# Redesigning a minibinder for an AraC-family regulator

The target was an AraC-family transcriptional regulator from Bacillota, possibly a single domain of the full protein. Its binding site was largely helical, with a hydrophobic patch alongside polar and charged side chains.

Target sequence: MSVKTIENMVNWIEDNIMRNPTLTEMSNYVGYSPFYCSSKFHENVGVTFKQYISKRRLSLAAIKVKDTKVRFLDIALKYGFSSQEAFTRAFVATYGCTPNQYRKRLTNIQLYMKPNVFPVPQNETLSD

Starting minibinder, 88 residues: NDEDLKELIKVFEKFMEAPDASKEEAEVLADIMTEVALRMAEKAETKEDYEKIIAIIKMLIAIYKKFGMKEDEEEAKYLLKEAEELAQ

Structure prediction before any mutation:
């Protein structure tokens, strides 16, 4: 599977992150079977399709926690958590602090960012 | 690899027999099992390799069914079909 196809998978997920993207939808978009896409995504990205979405959604939620006054319940529901309690547990498990502590700038966290999924020579940032 | 599968089967059996297992615990176990299956898929070459992957997917389906995780169950059934085709 080409580096471009892996990049297309990641970009498609990012474009659809809030619309409940499925493995079948992504595989249809890139023109390979779901099994092959799942395997190659994990091999090249380092996490499963579901893990990627979960980690990215939590990071996007963390940005909302930091940059807005939106209630934590509303953030939790927007980013796919069943409750504020589930969101807080995931946030603490991932970042070591609560959403409230982070909003008050009492802690620093490292967000899971969209990965660079292709081998990058020193002077190349995008390739096919 | 065989040792990872044997250990996974033991954990699965204990989990399915636990009367107080939660959906959150099911999700954690399913994530671990998916990771193991995908690592096997990266190196899979033989029919026996795919049969081990099939065994893991069947356990995933059982977990999803027990906890009412319908969308995950349907996706896993589709992946099972593909893995079975690759094993032939």
């Amino acid at each position: 599977m080409s580096v471009k196809t892996i990049e297309n998978m990641v970009n498609w997920i990012e474009d659809n992150i809030m619309r409940n993207p499925t493995l079948t939808e992504m595989s249809n978009y890139v023109g390979y079977s779901p099994f092959y896409c799942s395997s190659k995504f994990h091999e090249n990205v380092g996490v499963t399709f579901k893990q990627y979405i979960s980690k990215r959604r939590l990071s996007l939620a963390a940005i909302k926690v930091k940059d807005t006054k939106v209630r934590f319940l509303d953030i939790a529901l927007k980013y796919g958590f069943s409750s504020q309690e589930a969101f807080t547990r995931a946030f603490v498990a991932t970042y070591g602090c609560t959403p409230n502590q982070y909003r008050k700038r009492l802690t620093n966290i490292q967000l899971y960012m969209k990965p660079n999924v292709f081998p990058v020579p020193q002077n190349e940032t995008l390739s096919d | 690899n065989d040792e990872d599968l044997k250990e996974l089967i033991k954990v699965f059996e204990k989990f399915m027999e636990a009367p107080d297992a939660s959906k959150e615990e099911a999700e954690v176990l399913a994530d671990i099992m998916t990771e193991v299956a995908l690592r096997m898929a990266e190196k899979a070459e033989t029919k026996e390799d795919y049969e081990k992957i099939i065994a893991i997917i069947k356990m995933l389906i059982a977990i999803y069914k027990k906890f009412g995780m319908k969308e995950d169950e349907e996706e896993a059934k589709y992946l099972l079909k593909e893995a079975e085709e690759l094993a032939q």

The binder met the target through its second and fourth helices. Helix 4 covered the target's Leu23, Pro34 and Phe35, while helix 2 lay against the target's His42. Binder residues Glu24 and Asp72 formed salt bridges to target Arg89 and Lys50, respectively.

All structures and effects on binding described here were computed, not measured. Each design was made from the baseline, the best design up to that point, and compared with it.

## Design 1: E35K and E82D

With E35K and E82D, the design ranked far lower than the start. Binder Glu35 had hydrogen-bonded to target His42, and binder Glu82 to target Ser33 and the Phe35 backbone. Lysine reversed the first charge, and the shorter aspartate may have fallen short of its partners. The variant could not be placed reliably, so the cause remained uncertain.

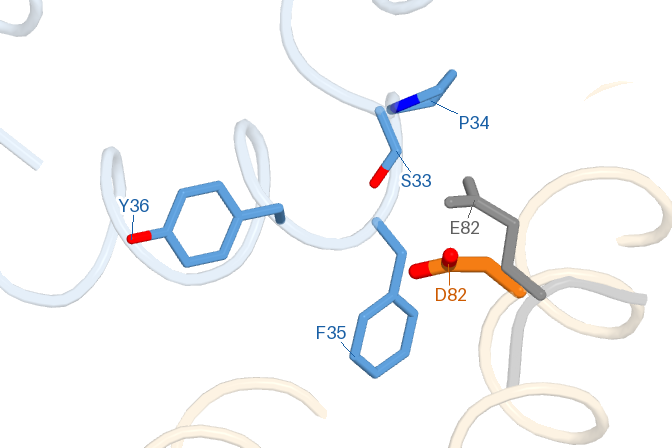
E82D, overlaid on the baseline pose, with the old side chain gray, the new one orange, and target Ser33, Pro34, Phe35 and Tyr36 blue. Here and below, any dashes link polar atoms that lie close in one sampled model; a bond that most other predictions lack is treated as absent in the text.

## Design 2: A41E and E82F

Pairing A41E with E82F made predicted affinity fall sharply, and no dependable binding arrangement emerged. Both original residues had touched target Phe35, from helices 2 and 4. Glutamate at position 41 would bring a charge against that ring, while phenylalanine at 82 could not make the old side-chain hydrogen bonds. Either might have been costly.

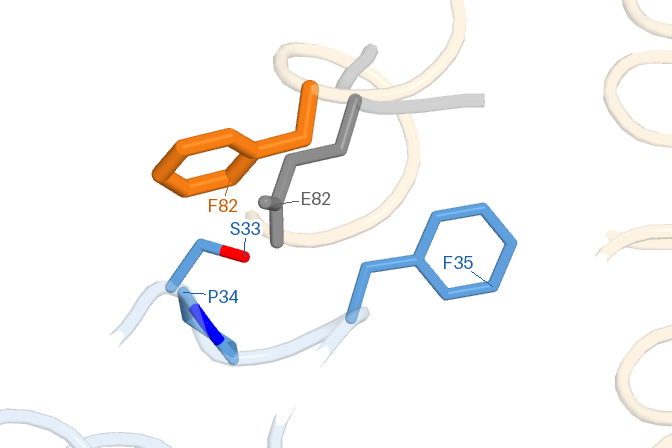
E82F beside target Ser33, Pro34 and Phe35.

## Design 3: E35D and Y78K

The design carrying E35D and Y78K ranked higher and became the baseline. On helix 2, Asp35 kept the hydrogen bond to target His42 without the glutamate's packing. On helix 4, Tyr78 had rested on target Pro34, whereas Lys78 hydrogen-bonded to target Thr24.

Binder Glu75 also gained bonds to the side chain and backbone of that threonine while leaving target Leu23, and binder Glu42 lost its bond to the target's Glu43 backbone. The new polar contacts may have outweighed the losses, but this comparison could not apportion credit between the changes.

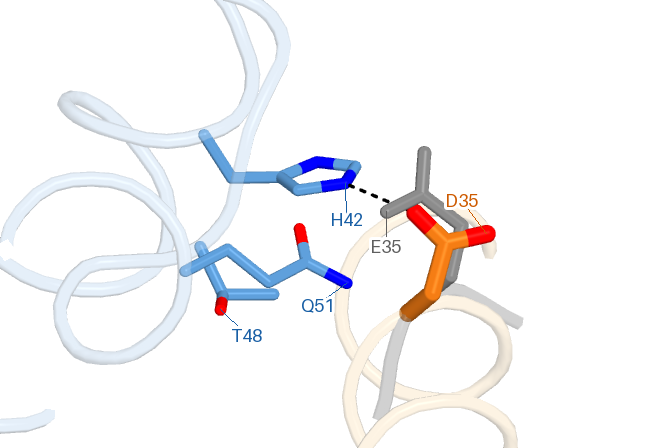
E35D with target His42, Thr48 and Gln51.

## Design 4: D35E

Restoring glutamate through D35E was expected to hurt binding. Yet the longer side chain kept the bond to target His42, pressed against that ring and added a bond to target Gln51. This isolated change showed that aspartate was preferred here, which the contacts alone did not explain. Holding a more flexible side chain still may have carried a cost.

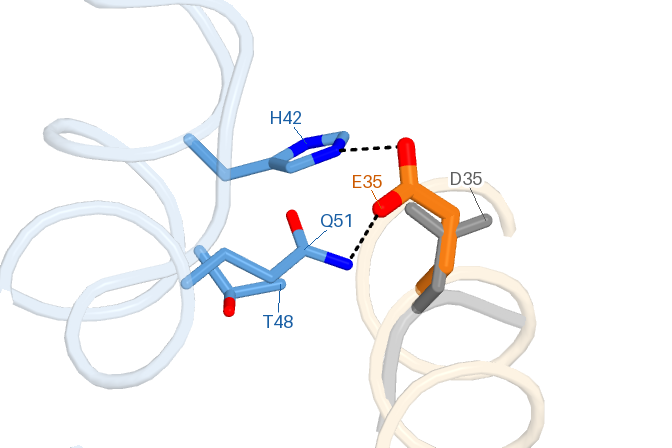
D35E near target His42, Thr48 and Gln51.

## Design 5: D72L and E75D

The modelled interface deteriorated greatly with D72L and E75D, both on helix 4. Leu72 still touched target Lys50 but could not preserve the salt bridge. Asp75 bonded to target Thr24, as glutamate had, but moved its backbone bond to target Leu23 and nestled against that residue. Losing the charge pair was a plausible cause, though it was not isolated.

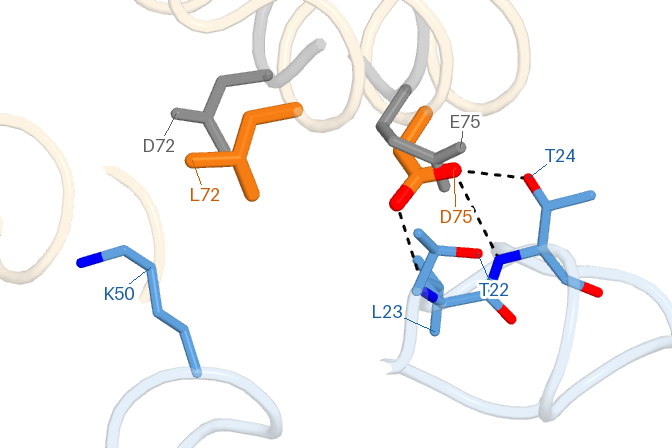
E75D and D72L with target Thr22, Leu23, Thr24 and Lys50.

## Design 6: D72P

On its own, D72P ranked far lower. The salt bridge to target Lys50 vanished, the proline found no lasting partner, and the binder sat differently on the target. Proline lacks the backbone amide hydrogen used in helical bonding, so distortion of helix 4 may have compounded the loss of charge.

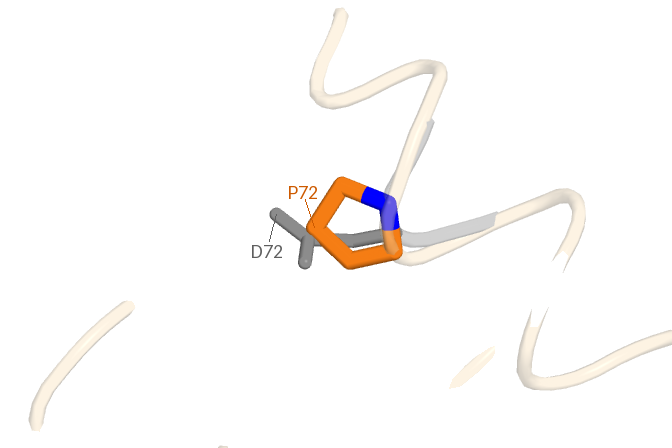
D72P, with the baseline binder superimposed on the variant's pose.

## Design 7: E24Q and E82L

Predicted affinity fell steeply with E24Q and E82L, and the binder's position became uncertain. Glutamine removed the charge that had paired with target Arg89. Leucine could in principle lie against target Phe35, but its side chain could not bond to that residue's backbone or to Ser33. Glu82 looked important, although each replacement had come with another change.

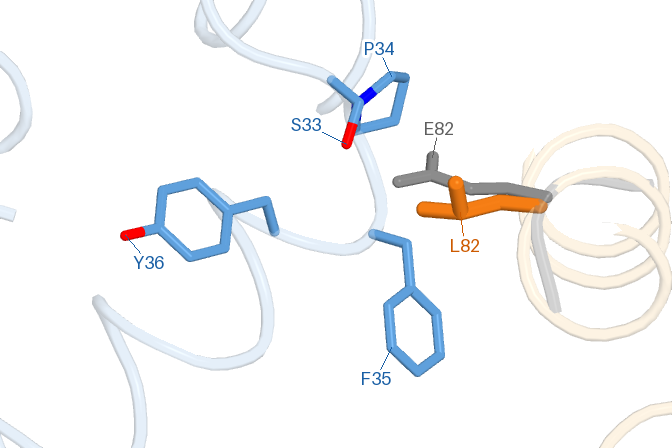
E82L, overlaid on the baseline pose, near target Ser33, Pro34, Phe35 and Tyr36.

## Design 8: E71D and L79F

Together, E71D and L79F were expected to hurt considerably, and they yielded no trustworthy complex. On helix 4, Glu71 had touched target Thr22, and Leu79 had fitted among target Leu23, Pro34 and Phe35. A rigid aromatic ring may have been too large for that patch, or the shortened acid may have lost its contact.

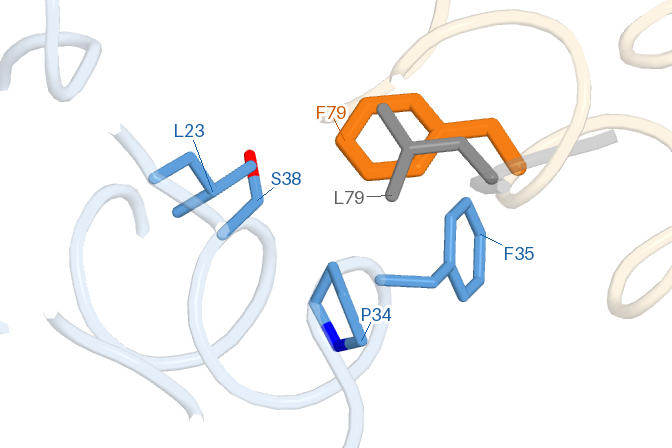
L79F among target Leu23, Pro34, Phe35 and Ser38.

## Design 9: D31N

The single change D31N improved the modelled interface and was carried forward. On helix 2, Asp31 had only grazed target Gln51, while Asn31 settled against it. The two side chains are similar in size, so the gain probably came from removing the charge: a neutral amide is easier to shield from water.

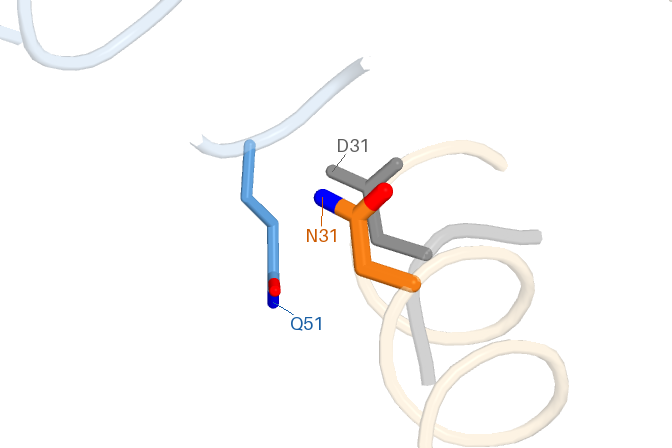
D31N next to target Gln51.

## Design 10: E75D and L86K

Predicted affinity rose with E75D and L86K, and both joined the baseline. Asp75 kept the glutamate's bonds to target Thr24 and added a backbone bond and packing with target Leu23. A short carboxylate is well suited to accepting hydrogen bonds from neighbouring backbone amides. Near the end of helix 4, Lys86 lay against target Phe35 as leucine had, presumably using its hydrocarbon stem.

Binder Lys78 gained packing with target Thr24 and Pro34, while binder Ile53 lost touch with target Phe35 and binder Glu71 lost a bond to target Asn20. Neither change could be credited alone, but the result made D72L the likelier culprit in design 5.

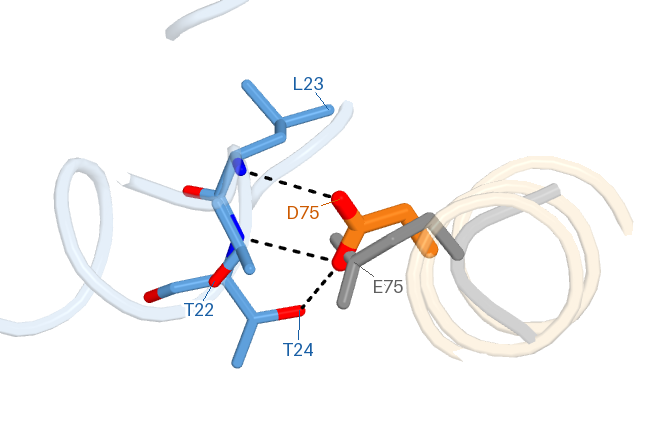
E75D alongside target Thr22, Leu23 and Thr24.

## Design 11: I9E and A30S

I9E and A30S left the ranking essentially unchanged and were not kept. Neither position 9 on helix 1 nor position 30 on helix 2 made persistent contact with the target, before or after, which probably explained the indifference.

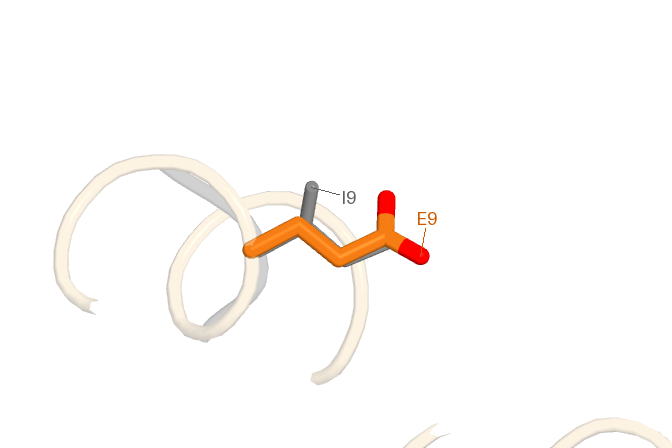
I9E on the binder, with no target residue close enough to draw.

## Design 12: L38K and E71D

Combining L38K with E71D ranked far below the baseline, with no credible placement of the binder. Leu38 on helix 2 had sat against target Ser38 and His42, where a lysine might have had to bury its charge. However, E71D, opposite target Thr22, also appeared in design 8 and could have contributed to both declines.

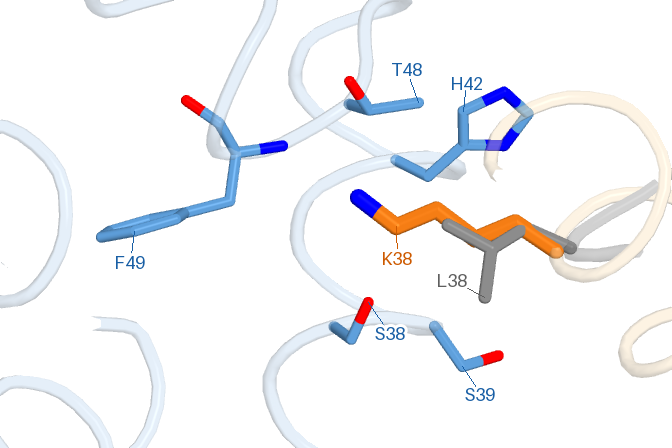
L38K, overlaid on the baseline pose, with target Ser38, Ser39, His42, Thr48 and Phe49.

## Design 13: D35N and E42W

With D35N and E42W, the modelled interface deteriorated severely, leaving its geometry unresolved. Both helix 2 acids had hydrogen-bonded to target His42. Binder Glu42 also lay near the like-charged target Glu43, but any relief from repulsion was evidently insufficient. Tryptophan's bulk or the loss of carboxylates around the histidine may have dominated.

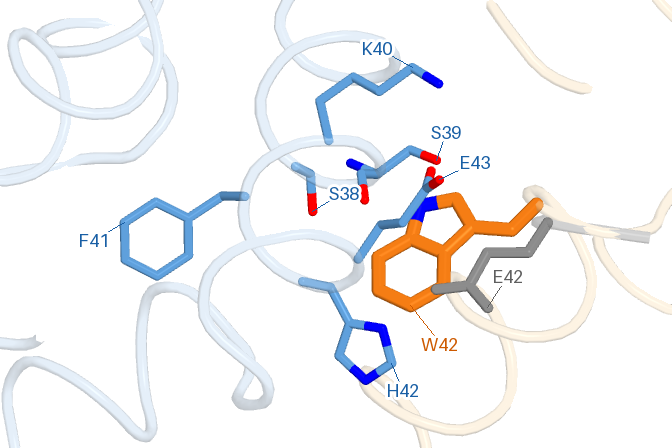
E42W, overlaid on the baseline pose, beside target residues Ser38 through Glu43.

## Design 14: L79W and K86W

Introducing L79W and K86W caused a large fall in predicted affinity. The original side chains had both touched target Phe35, with Leu79 also reaching target Leu23 and Pro34. The new complex was too uncertain to interpret, but crowding at position 79 would fit both this result and the earlier phenylalanine variant.

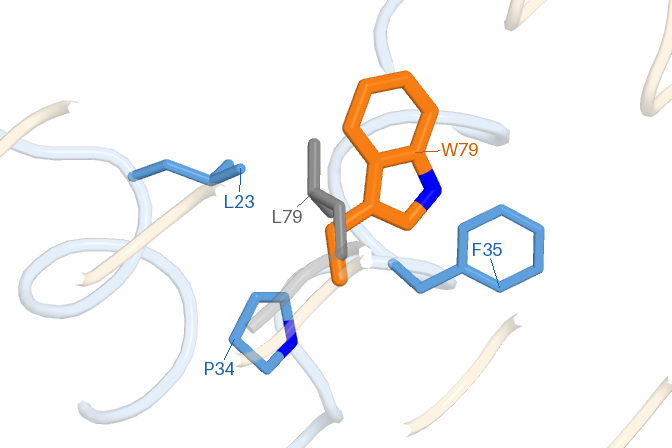
L79W with target Leu23, Pro34 and Phe35.

## Design 15: E24Q and K86R

E24Q with K86R ranked lower. Binder Gln24 retained a hydrogen bond to target Arg89 in place of the salt bridge, and binder Arg86 touched target Phe35 as lysine had. The lost charge pairing was the more visible explanation, though arginine could have contributed. The milder decline than in design 7 suggested that E82L had added to the damage there.

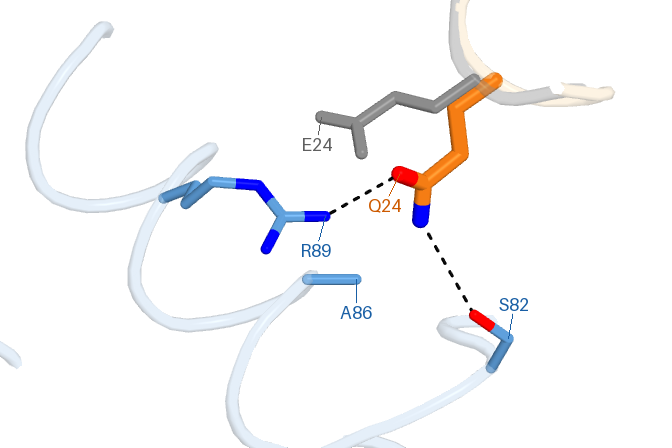
E24Q near target Ser82, Ala86 and Arg89.

## Design 16: R39E and D75E

R39E and D75E were expected to hurt badly, and the binder found no well-defined seat. Arg39 on helix 2 had only skimmed target His42, whereas binder Asp75 had bonded to target Leu23 and Thr24. Earlier baselines had accommodated Glu75, so suspicion fell on the charge reversal, which added an acid between the binder's Asp35 and Glu42.

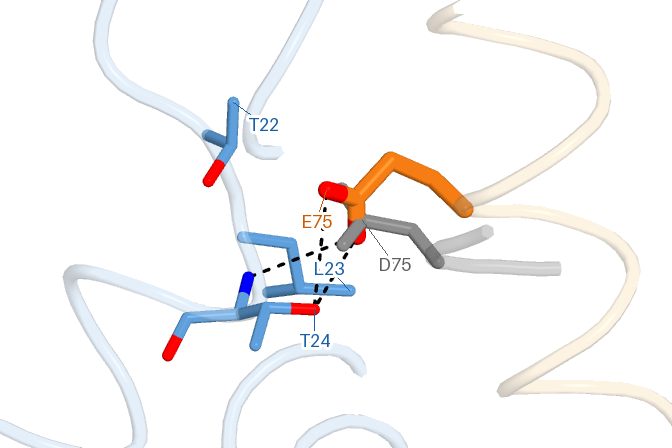
D75E beside target Thr22, Leu23 and Thr24.

## Design 17: N31L

After N31L, predicted affinity fell. Leucine kept the asparagine's contact with target Gln51 and also reached target Lys50, but binder Glu82 lost its bond to the target's Phe35 backbone. Taken with D31N, this suggested that these polar surroundings suited a neutral amide better than an acid or a hydrocarbon.

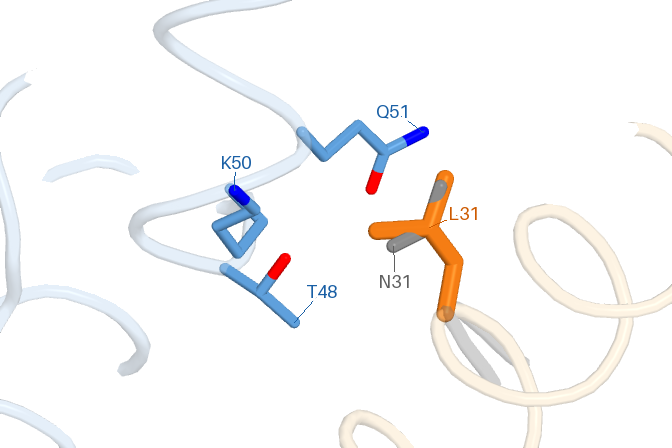
N31L with target Thr48, Lys50 and Gln51.

## The final design

Design 10 was the best overall and ranked far higher than the start. It carried D31N, E35D, E75D, Y78K and L86K, and its interface was predicted with confidence.

Final sequence: NDEDLKELIKVFEKFMEAPDASKEEAEVLANIMTDVALRMAEKAETKEDYEKIIAIIKMLIAIYKKFGMKEDEEDAKKLLKEAEEKAQ

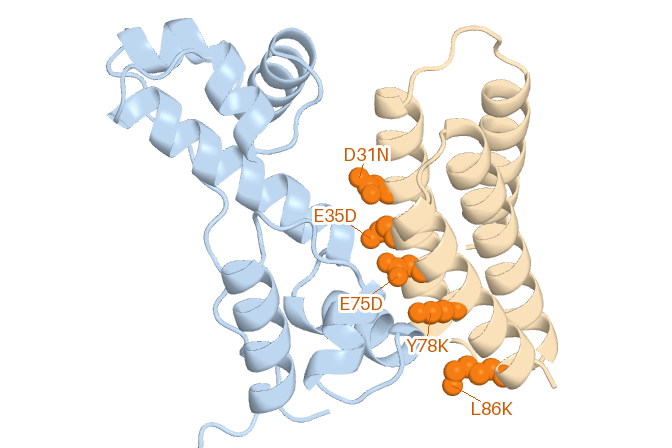
The final complex, with the target pale blue, the binder pale orange and the changed side chains as orange spheres.

## What this target wants from a binder

The predictions favored modestly sized nonpolar side chains at the center: binder Leu79 against target Leu23, Pro34 and Phe35, binder Ala41 beside that same phenylalanine, and binder Leu38 against target Ser38 and His42. Lysines at binder positions 78 and 86 could border the hydrophobic patch.

Around it, they favored acids of the appropriate reach: Asp35 and Glu42 for the target's His42, Asp75 for its Leu23 and Thr24, and Glu82 for its Ser33 and Phe35 backbone. Binder Glu24 and Asp72 supplied partners for target Arg89 and Lys50, and neutral Asn31 suited target Gln51.

Designs ranked lower when they gave up those salt bridges, replaced Glu82, put aromatics at binder positions 42 or 79, added charge at 38 or 41, reversed it at 39, or placed proline at 72. Only positions 31, 35 and 72 were changed singly, so the other preferences remained more tentative.